The site on this target, an RNA 2',3'-cyclic phosphodiesterase from Nocardiopsis, mixes many arginines with small hydrophobic patches. A binder has to accommodate charged groups that favor water while covering surfaces that avoid it. Here the binder is a nanobody, and each chain is numbered sequentially rather than by an antibody scheme. All structures and outcomes are computed, and no affinity is measured.

Target sequence: MRLFIAVDPPEDVLDEVQAAVAGVRRNGDGLRWSGRRDWHITLHFLGEVGERRRPGLEAAFAAEAARHGAPHIAVRGAGTFPGDDTRAVVLWAGVEGGTAALGRLAGGLRRTARRCGERVERRPYVPHLTLARSRTPVDLADTRTALAGLATPFWHVEEIHLMESRPGAGEDRYRTVATWPLGPNWPGLHTRPRHSATPGSTSP

Starting nanobody: EVQLQASGGGLVQAGGSLRLSCAASRSLSDFIFLGWYRQAPGKQRELVASINDEGVTSYPDSVKGRFAISRDNAENTVYLQMNSLKPEDTAVYYCNTLDEPLSSFWGQGTQVTVSS

Computed backbone of the complex, before any changes:
């Protein structure tokens, strides 16, 4: 299974993103626009994972998720990959607010995957929401500029999702495999790292 | 971290050919974009060839018909075949990749010099 871990924005945030996209999307613009159902913010990309390894990974990720409080973030502005927006293949919306907390969560998930024997790359974490892709490099400078004012409500990320990517499945492109709550947001008083904590193996 | 090793540069006469190689430290199937860039002294870095995960290629007009990008997934290597080389093709050539989480990786440059 081709797996990744992501945040799903709430409906009011998606409404603002949809309005902004509607303002810039044009027939024949040469872009493959992601649909609203597919919008997400990736925390960690696993790639291909065998079914025998999945239960152990899921248990470890659930335990890691419980160690993090809920980041407070919003979707803001736009960018491209590569960074030259006159010759780019991806258009994305940015993330603002508690991005340090989001980065720590992404890093924790990456380290957890490594401890479980997955091959992982060290890389800067740049949180984003992919809006569109192009098969060939195109000039996205005007489109990126038109999205510079994109600004959604903030929300607390209370849970994260293990997602399966299924290319060519149409409306079932992404399927949620598991969902894990994040830990409580304490005001910092009496907060200590749990160095010998029992894994968050229990759920109802 | 992804390692990219570019090689195959050198000195060649105008009208000649070179083949550049970029060996990646992991599967090319992880990348949604693979590109060759060049930079001559005092000029901006420019994209001269790209190939996506579907095998779709793209070239600017300055090299179209003379340059060909290809990929070998078994060897984790991207190639740039450069034919009918001109003195204005003299530059340092770099490979670049972009993966699904949108991390960009650059190789070390390789010098191409085309003499008159």
């Amino acid at each position: 299974m081709r797996l990744f871990i992501a945040v799903d924005p709430p409906e009011d945030v998606l409404d603002e993103v949809q309005a902004a996209v509607a303002g810039v999307r044009r027939n024949g613009d040469g872009l493959r626009w992601s649909g609203r159902r597919d919008w997400h913010i990736t925390l960690h990309f696993l790639g291909e994972v065998g079914e025998r390894r999945r239960p152990g990974l899921e248990a470890a990720f659930a335990a890691e998720a419980a160690r993090h409080g809920a980041p407070h973030i919003a979707v803001r502005g736009a960018g491209t990959f590569p960074g030259d927006d006159t010759r780019a293949v991806v258009l994305w919306a940015g993330v603002e607010g508690g991005t340090a907390a989001l980065g720590r969560l992404a890093g924790g998930l990456r380290r957890t995957a490594r401890r479980c024997g997955e091959r992982v790359e060290r890389r800067p974490y740049v949180p984003h929401l992919t809006l569109a892709r192009s098969r060939t490099p195109v000039d996205l400078a005007d489109t990126r500029t038109a999205l510079a004012g994109l600004a959604t409500p903030f929300w607390h990320v209370e849970e994260i999702h293990l997602m399966e990517s299924r290319p060519g499945a149409g409306e079932d492109r992404y399927r949620t495999v598991a969902t894990w709550p994040l830990g409580p947001n304490w005001p910092g008083l009496h907060t200590r790292p749990r160095h010998s904590a029992t894994p968050g193996s229990t759920s109802p | 971290e992804v390692q990219l090793q570019a090689s195959g540069g050198g000195l060649v006469q105008a009208g000649g050919s070179l083949r550049l190689s970029c060996a990646a430290s992991r599967s090319l199937s992880d990348f949604i974009f693979l590109g060759w860039y060049r930079q001559a002294p005092g000029k901006q870095r420019e994209l001269v060839a790209s190939i996506n995960d579907e095998g779709v290629t793209s070239y600017p007009d300055s090299v179209k018909g003379r340059f060909a990008i290809s990929r070998d997934n078994a060897e984790n290597t991207v190639y740039l075949q450069m034919n009918s080389l001109k003195p204005e093709d003299t530059a340092v050539y770099y490979c670049n990749t972009l993966d699904e989480p949108l991390s960009s990786f650059w190789g070390q440059g390789t010098q191409v010099t085309v003499s008159s």

Each design is compared with the parent sequence, the best one up to that point. Edited positions belong to the binder, and the residues they contact belong to the target.

## Design 1: L102I

L to I at position 102, in CDR3, produces tighter predicted binding. L102 lies against the target's F81, V90 and H128, whereas I102 rests on R123 in a shifted pose. The binder's F33 gains contact with R135 and T136, and its D30 pairs with R2, although CDR3 loses salt bridges. The benefit may come from this reseating as a whole. The edit enters the parent sequence.

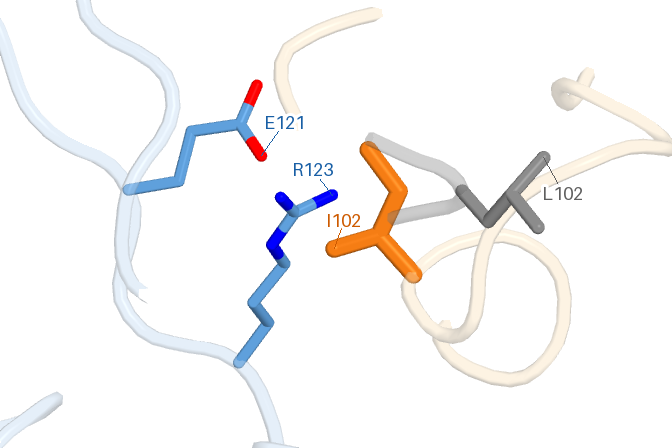
L102I near E121 and R123, with the old binder laid onto the new pose; the old side chain is gray, the new one orange and target residues blue. Dashes in these pictures mark polar contacts in a single prediction; some don't hold up in repeat predictions, and the text doesn't count them.

## Design 2: V56S and P101D

With V to S at position 56 (CDR2) and P to D at position 101 (CDR3), predicted affinity is far lower. V56 only grazes R135 and T136, while P101 sits against F81 and V126. The variant has no reliable pose. Putting a carboxylate on that hydrophobic patch is plausibly costly, but the edits are not separated. Both are dropped.

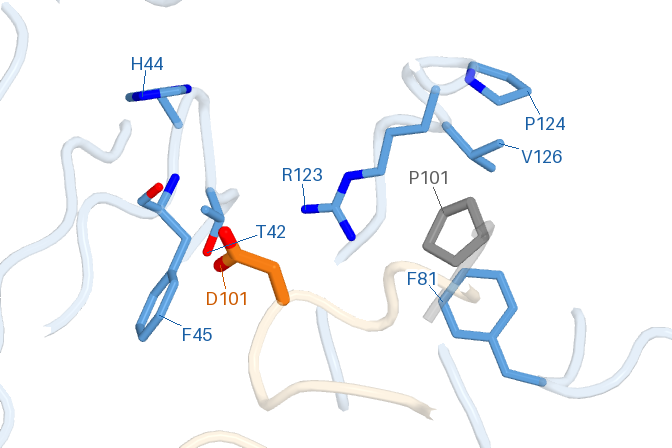
P101D laid onto the earlier pose, near target residues including F81 and V126.

## Design 3: R26S and I102A

Under R to S at position 26 (CDR1) and I to A at position 102, predicted affinity hardly moves. S26 gives up a salt bridge to E121, and A102 leaves R123 to brush P82. The binder's S25 gains a backbone hydrogen bond to R119, which may compensate. Neither original side chain seems essential, but the parent sequence stays.

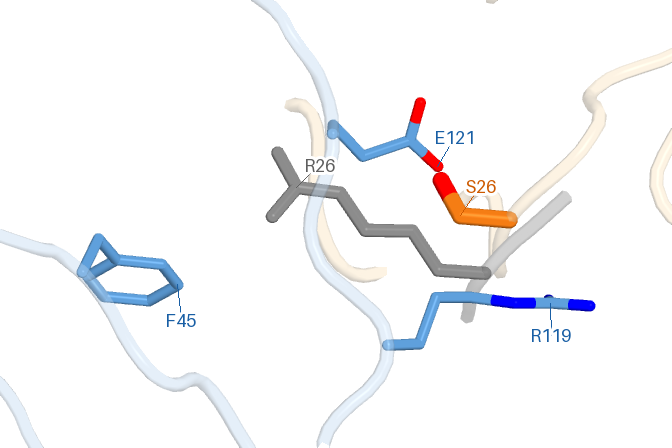
R26S beside the target's F45, R119 and E121.

## Design 4: D30G and I32N

Once CDR1 takes D to G at position 30 and I to N at position 32, the binder is predicted to bind about as before. D30's salt bridge to R2 and I32's faint contact with R133 disappear without replacement. That salt bridge may be worth little because water competes for exposed charges. Neither edit is kept.

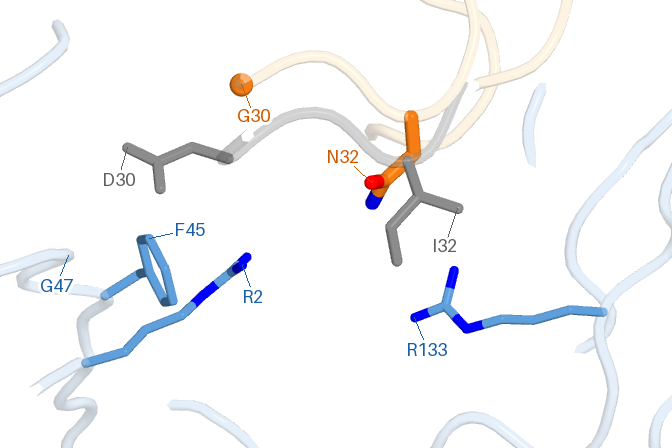
D30G and I32N, with target residues including R2 and R133.

## Design 5: V56I and S103G

V to I at position 56 and S to G at position 103 (CDR3) raise predicted affinity. I56 packs against R135, which valine only grazes, and arginine's hydrocarbon stem can suit such a nonpolar partner. S103 has no stable contact, while G103 lightly meets P124. Either edit could be responsible, and both join the parent sequence.

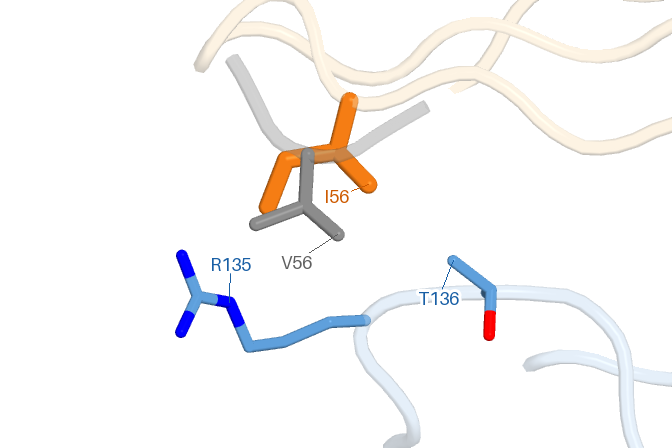
V56I next to the target's R135 and T136.

## Design 6: F33W and I56V

What F to W at position 33 (CDR1) and I to V at position 56 produce is much weaker predicted binding. W33 keeps phenylalanine's partners, V89 and R135, while V56 loosens its contact with R135. The larger ring may fit poorly, though the contacts alone do not explain so large a loss. Both edits are discarded.

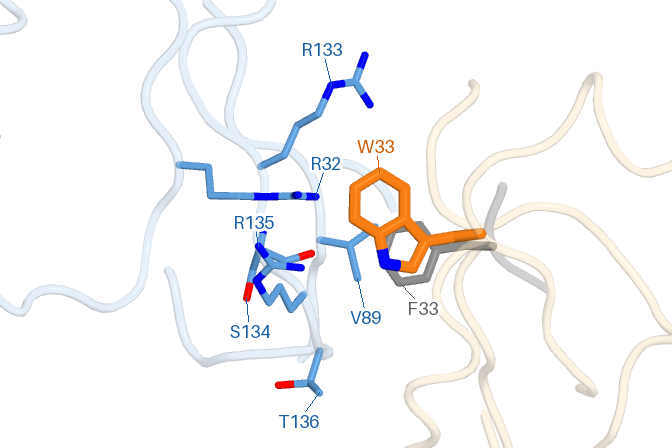
F33W among target residues including V89 and R135.

## Design 7: F33I and S50E

With F to I at position 33 and S to E at position 50 (CDR2), affinity appears far lower in the model. In the parent sequence, F33 covers V89 and R135, and S50 meets P137. The variant cannot be placed with confidence. Losing the flat ring or pressing a charge against proline could each be responsible. Neither edit is kept.

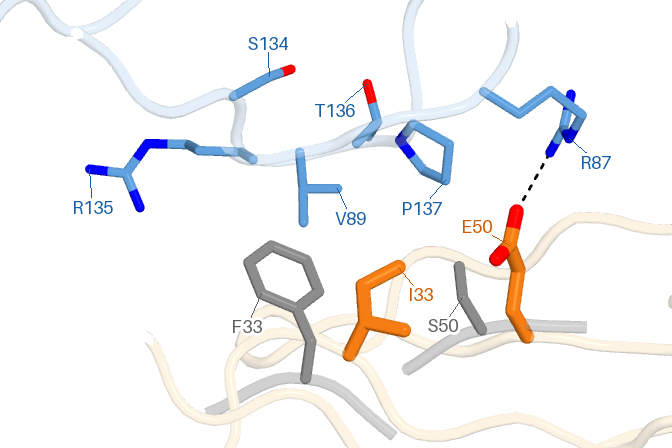
F33I and S50E, with target residues including V89, R135 and P137.

## Design 8: L98M and F105W

Under L to M at position 98 and F to W at position 105, both in CDR3, predicted affinity falls sharply. M98 keeps V89 but trades P82 for F81. W105 meets E121 and R123, where F105 spans R122, R123 and P124. The pose shifts, and the binder loses its F33 contact with R135 and its P101 contact with F81. Shape seems to matter beyond hydrophobicity, and the edits are dropped.

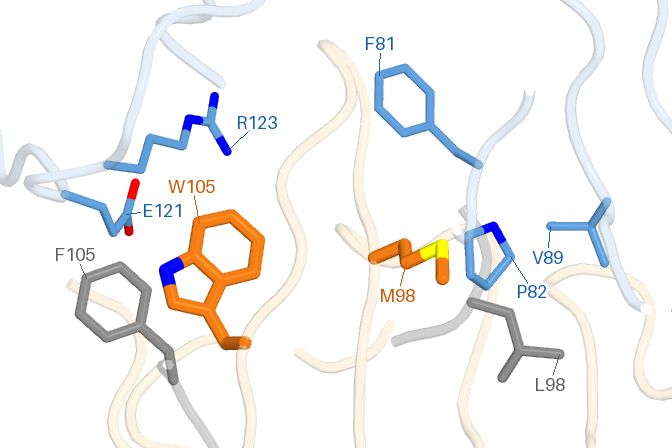
L98M and F105W near F81, P82, V89, E121 and R123, with the old binder laid onto the new pose.

## Design 9: L98F and F105Y

Given L to F at position 98 and F to Y at position 105, the binder is expected to bind far more loosely. F98 moves from leucine's P82 and V89 to F81 and V90, and Y105 only skims R123. The pose shifts and the same F33 and P101 contacts vanish, suggesting that the original pair helps seat the whole binder. The parent sequence stands.

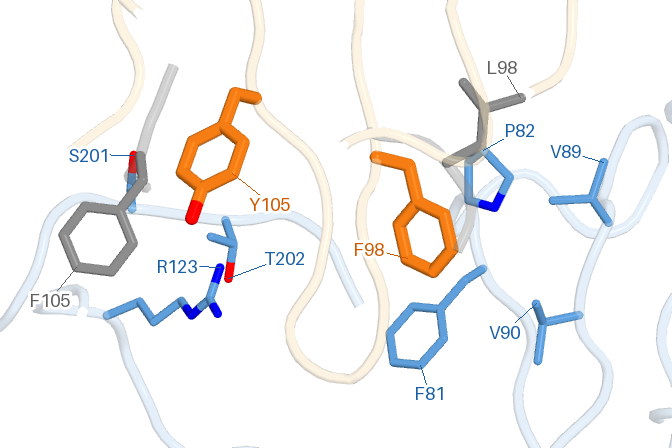
L98F and F105Y, with target residues including F81, V90 and R123.

## Design 10: F33Y

F to Y at position 33 greatly lowers predicted affinity. The ring keeps V89 but exchanges R135 for P137, and the shifted pose takes the binder's L98 off P82 and V89. An added hydroxyl is enough to do this, which suggests a close fit to phenylalanine and agrees with the W and I variants. F33 stays.

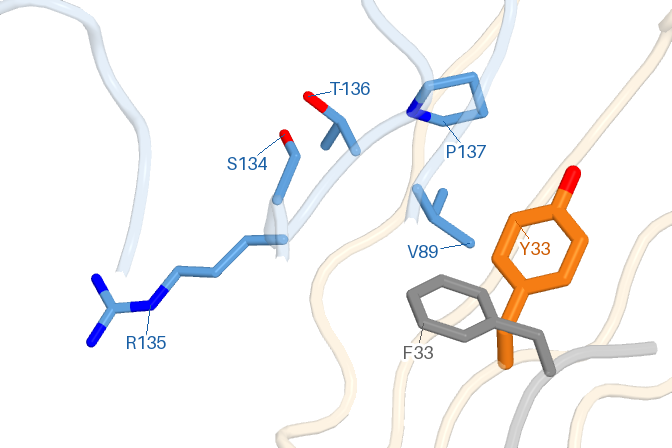
F33Y near target residues including V89, R135 and P137.

## Design 11: S58N

S to N at position 58, in CDR2, produces much weaker computed binding. Serine rests on T136, whereas asparagine meets P137. The pose shifts, costing the binder's F33 its contact with R135 and its L98 those with P82 and V89. There may be too little room for the amide, and the edit is discarded.

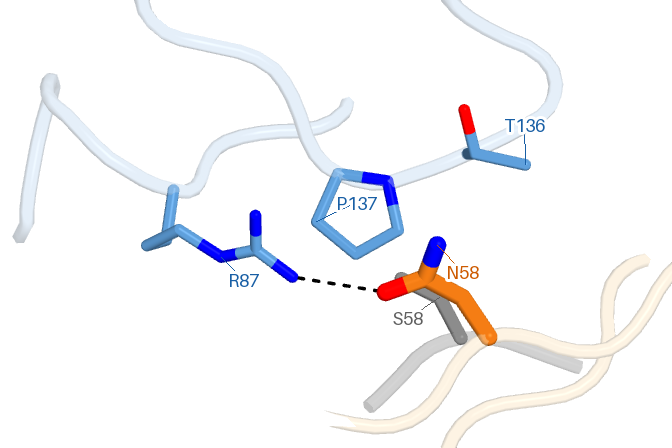
S58N beside the target's R87, T136 and P137.

## Design 12: R26E and G103Y

With R to E at position 26 and G to Y at position 103, predicted affinity is far below that of the parent sequence. R26 lightly touches R119 and E121, but E26 brings a negative charge close to E121. Y103 reaches F81 instead of glycine's P124, and the binder's F105 loses R122. Repulsion, bulk or both may explain the loss. Neither edit is kept.

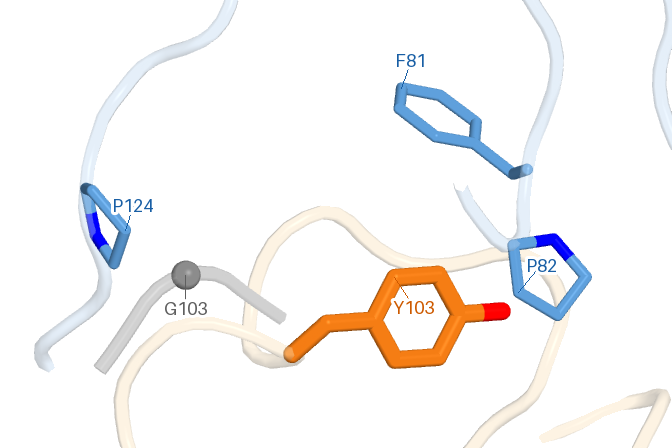
G103Y with the target's F81, P82 and P124.

## Design 13: E54Q

Under E to Q at position 54, in CDR2, predicted affinity drops steeply. E54 forms salt bridges with both R32 and R135, and the variant has no dependable pose. Glutamine is similar in size but neutral, so the charge itself probably anchors this loop. E54 stays.

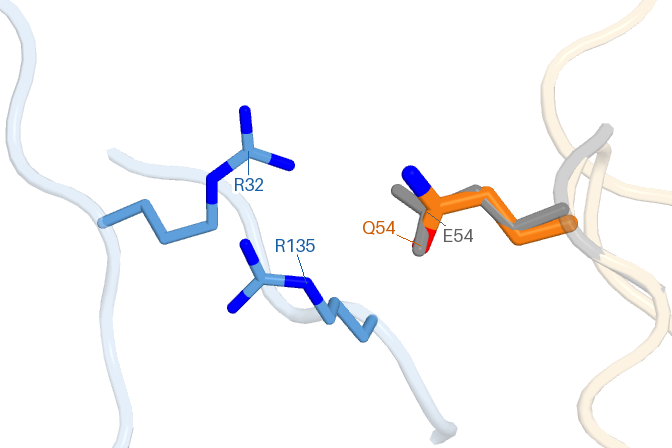
E54Q with the target's R32 and R135.

## Design 14: R26N and D30S

Once R to N at position 26 and D to S at position 30 are made, the binder is modelled as binding far more loosely. N26 sits against E121, which R26 only brushes, and S30 meets F45, where D30 now has no stable partner. The pose shifts, pulling the binder's F33 off R135 and its L98 off P82 and V89. The contacts do not explain why these positions tolerate the earlier serine and glycine edits but not this pair. Both are dropped.

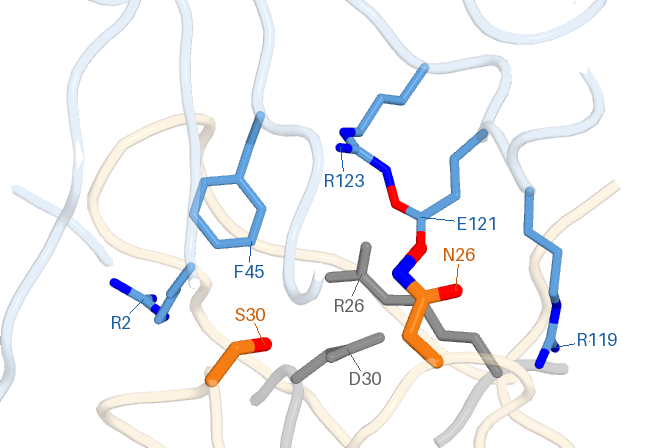
R26N and D30S, with target residues including F45 and E121.

## Design 15: D30M and F31Y

D to M at position 30 and F to Y at position 31, both in CDR1, raise predicted affinity. Neither D30 nor M30 holds a lasting contact. F31 only grazes R123, whereas Y31 packs against E121 and hydrogen-bonds to it. A hydroxyl suits a carboxylate, making Y31 the likelier contributor, though it is not tested alone. Both edits enter the parent sequence.

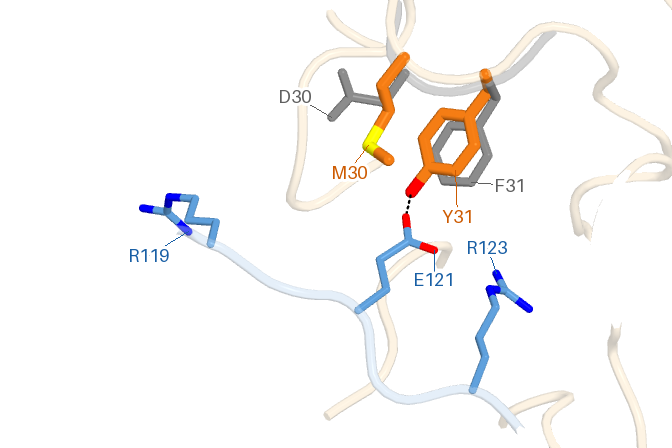
D30M and F31Y near the target's R119, E121 and R123.

## Design 16: E100D and G103S

E to D at position 100 (CDR3) and G to S at position 103 produce weaker predicted binding. D100 keeps the salt bridge to R123 and avoids E100's closeness to the like-charged E121, while S103 brushes F81 and P82 instead of P124. However, the binder's Y31 loses its packing on E121, and its N96 and F105 lose R123. These losses may outweigh any relief from repulsion. The edits are dropped.

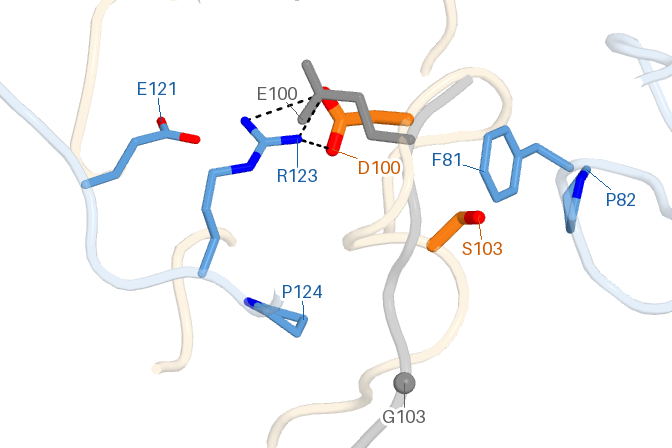
E100D and G103S with the target's F81, P82, E121, R123 and P124.

## The resulting binder

The best sequence is design 15, which carries D30M, F31Y, V56I, L102I and S103G. It is predicted to bind far better than the start, with a confidently modelled interface.

Final nanobody: EVQLQASGGGLVQAGGSLRLSCAASRSLSMYIFLGWYRQAPGKQRELVASINDEGITSYPDSVKGRFAISRDNAENTVYLQMNSLKPEDTAVYYCNTLDEPIGSFWGQGTQVTVSS

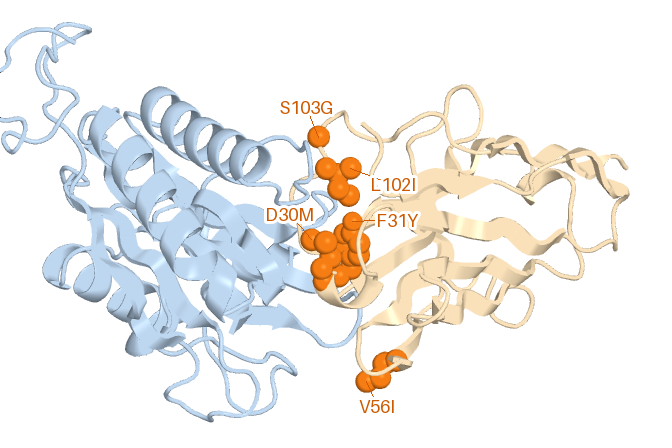
The final complex, with the target pale blue, the binder pale orange and side chains that differ from the start as orange spheres.

## What the target wants

The predictions favor a negative charge at binder position 54, bridging the target's R32 and R135, and phenylalanine at 33, against V89 and R135. They favor a small serine at 58, on T136. Single edits support these choices directly, as they do isoleucine over leucine at 102.

Paired edits give less certain support to binder residues I56 on R135, Y31 at E121, L98 on P82 and V89, and P101 on F81 and V126. The same holds for E100 and F105 at R123, and for small side chains at 50 and 103.

The models argue against neutralizing position 54 or enlarging 33 or 58. More tentatively, they disfavor reshaping 98 and 105 or placing acids beside the target's hydrophobic patches. Despite the site's many arginines, extra salt bridges do not reliably improve predicted binding, and several designs that gain one while losing nonpolar packing fare far worse.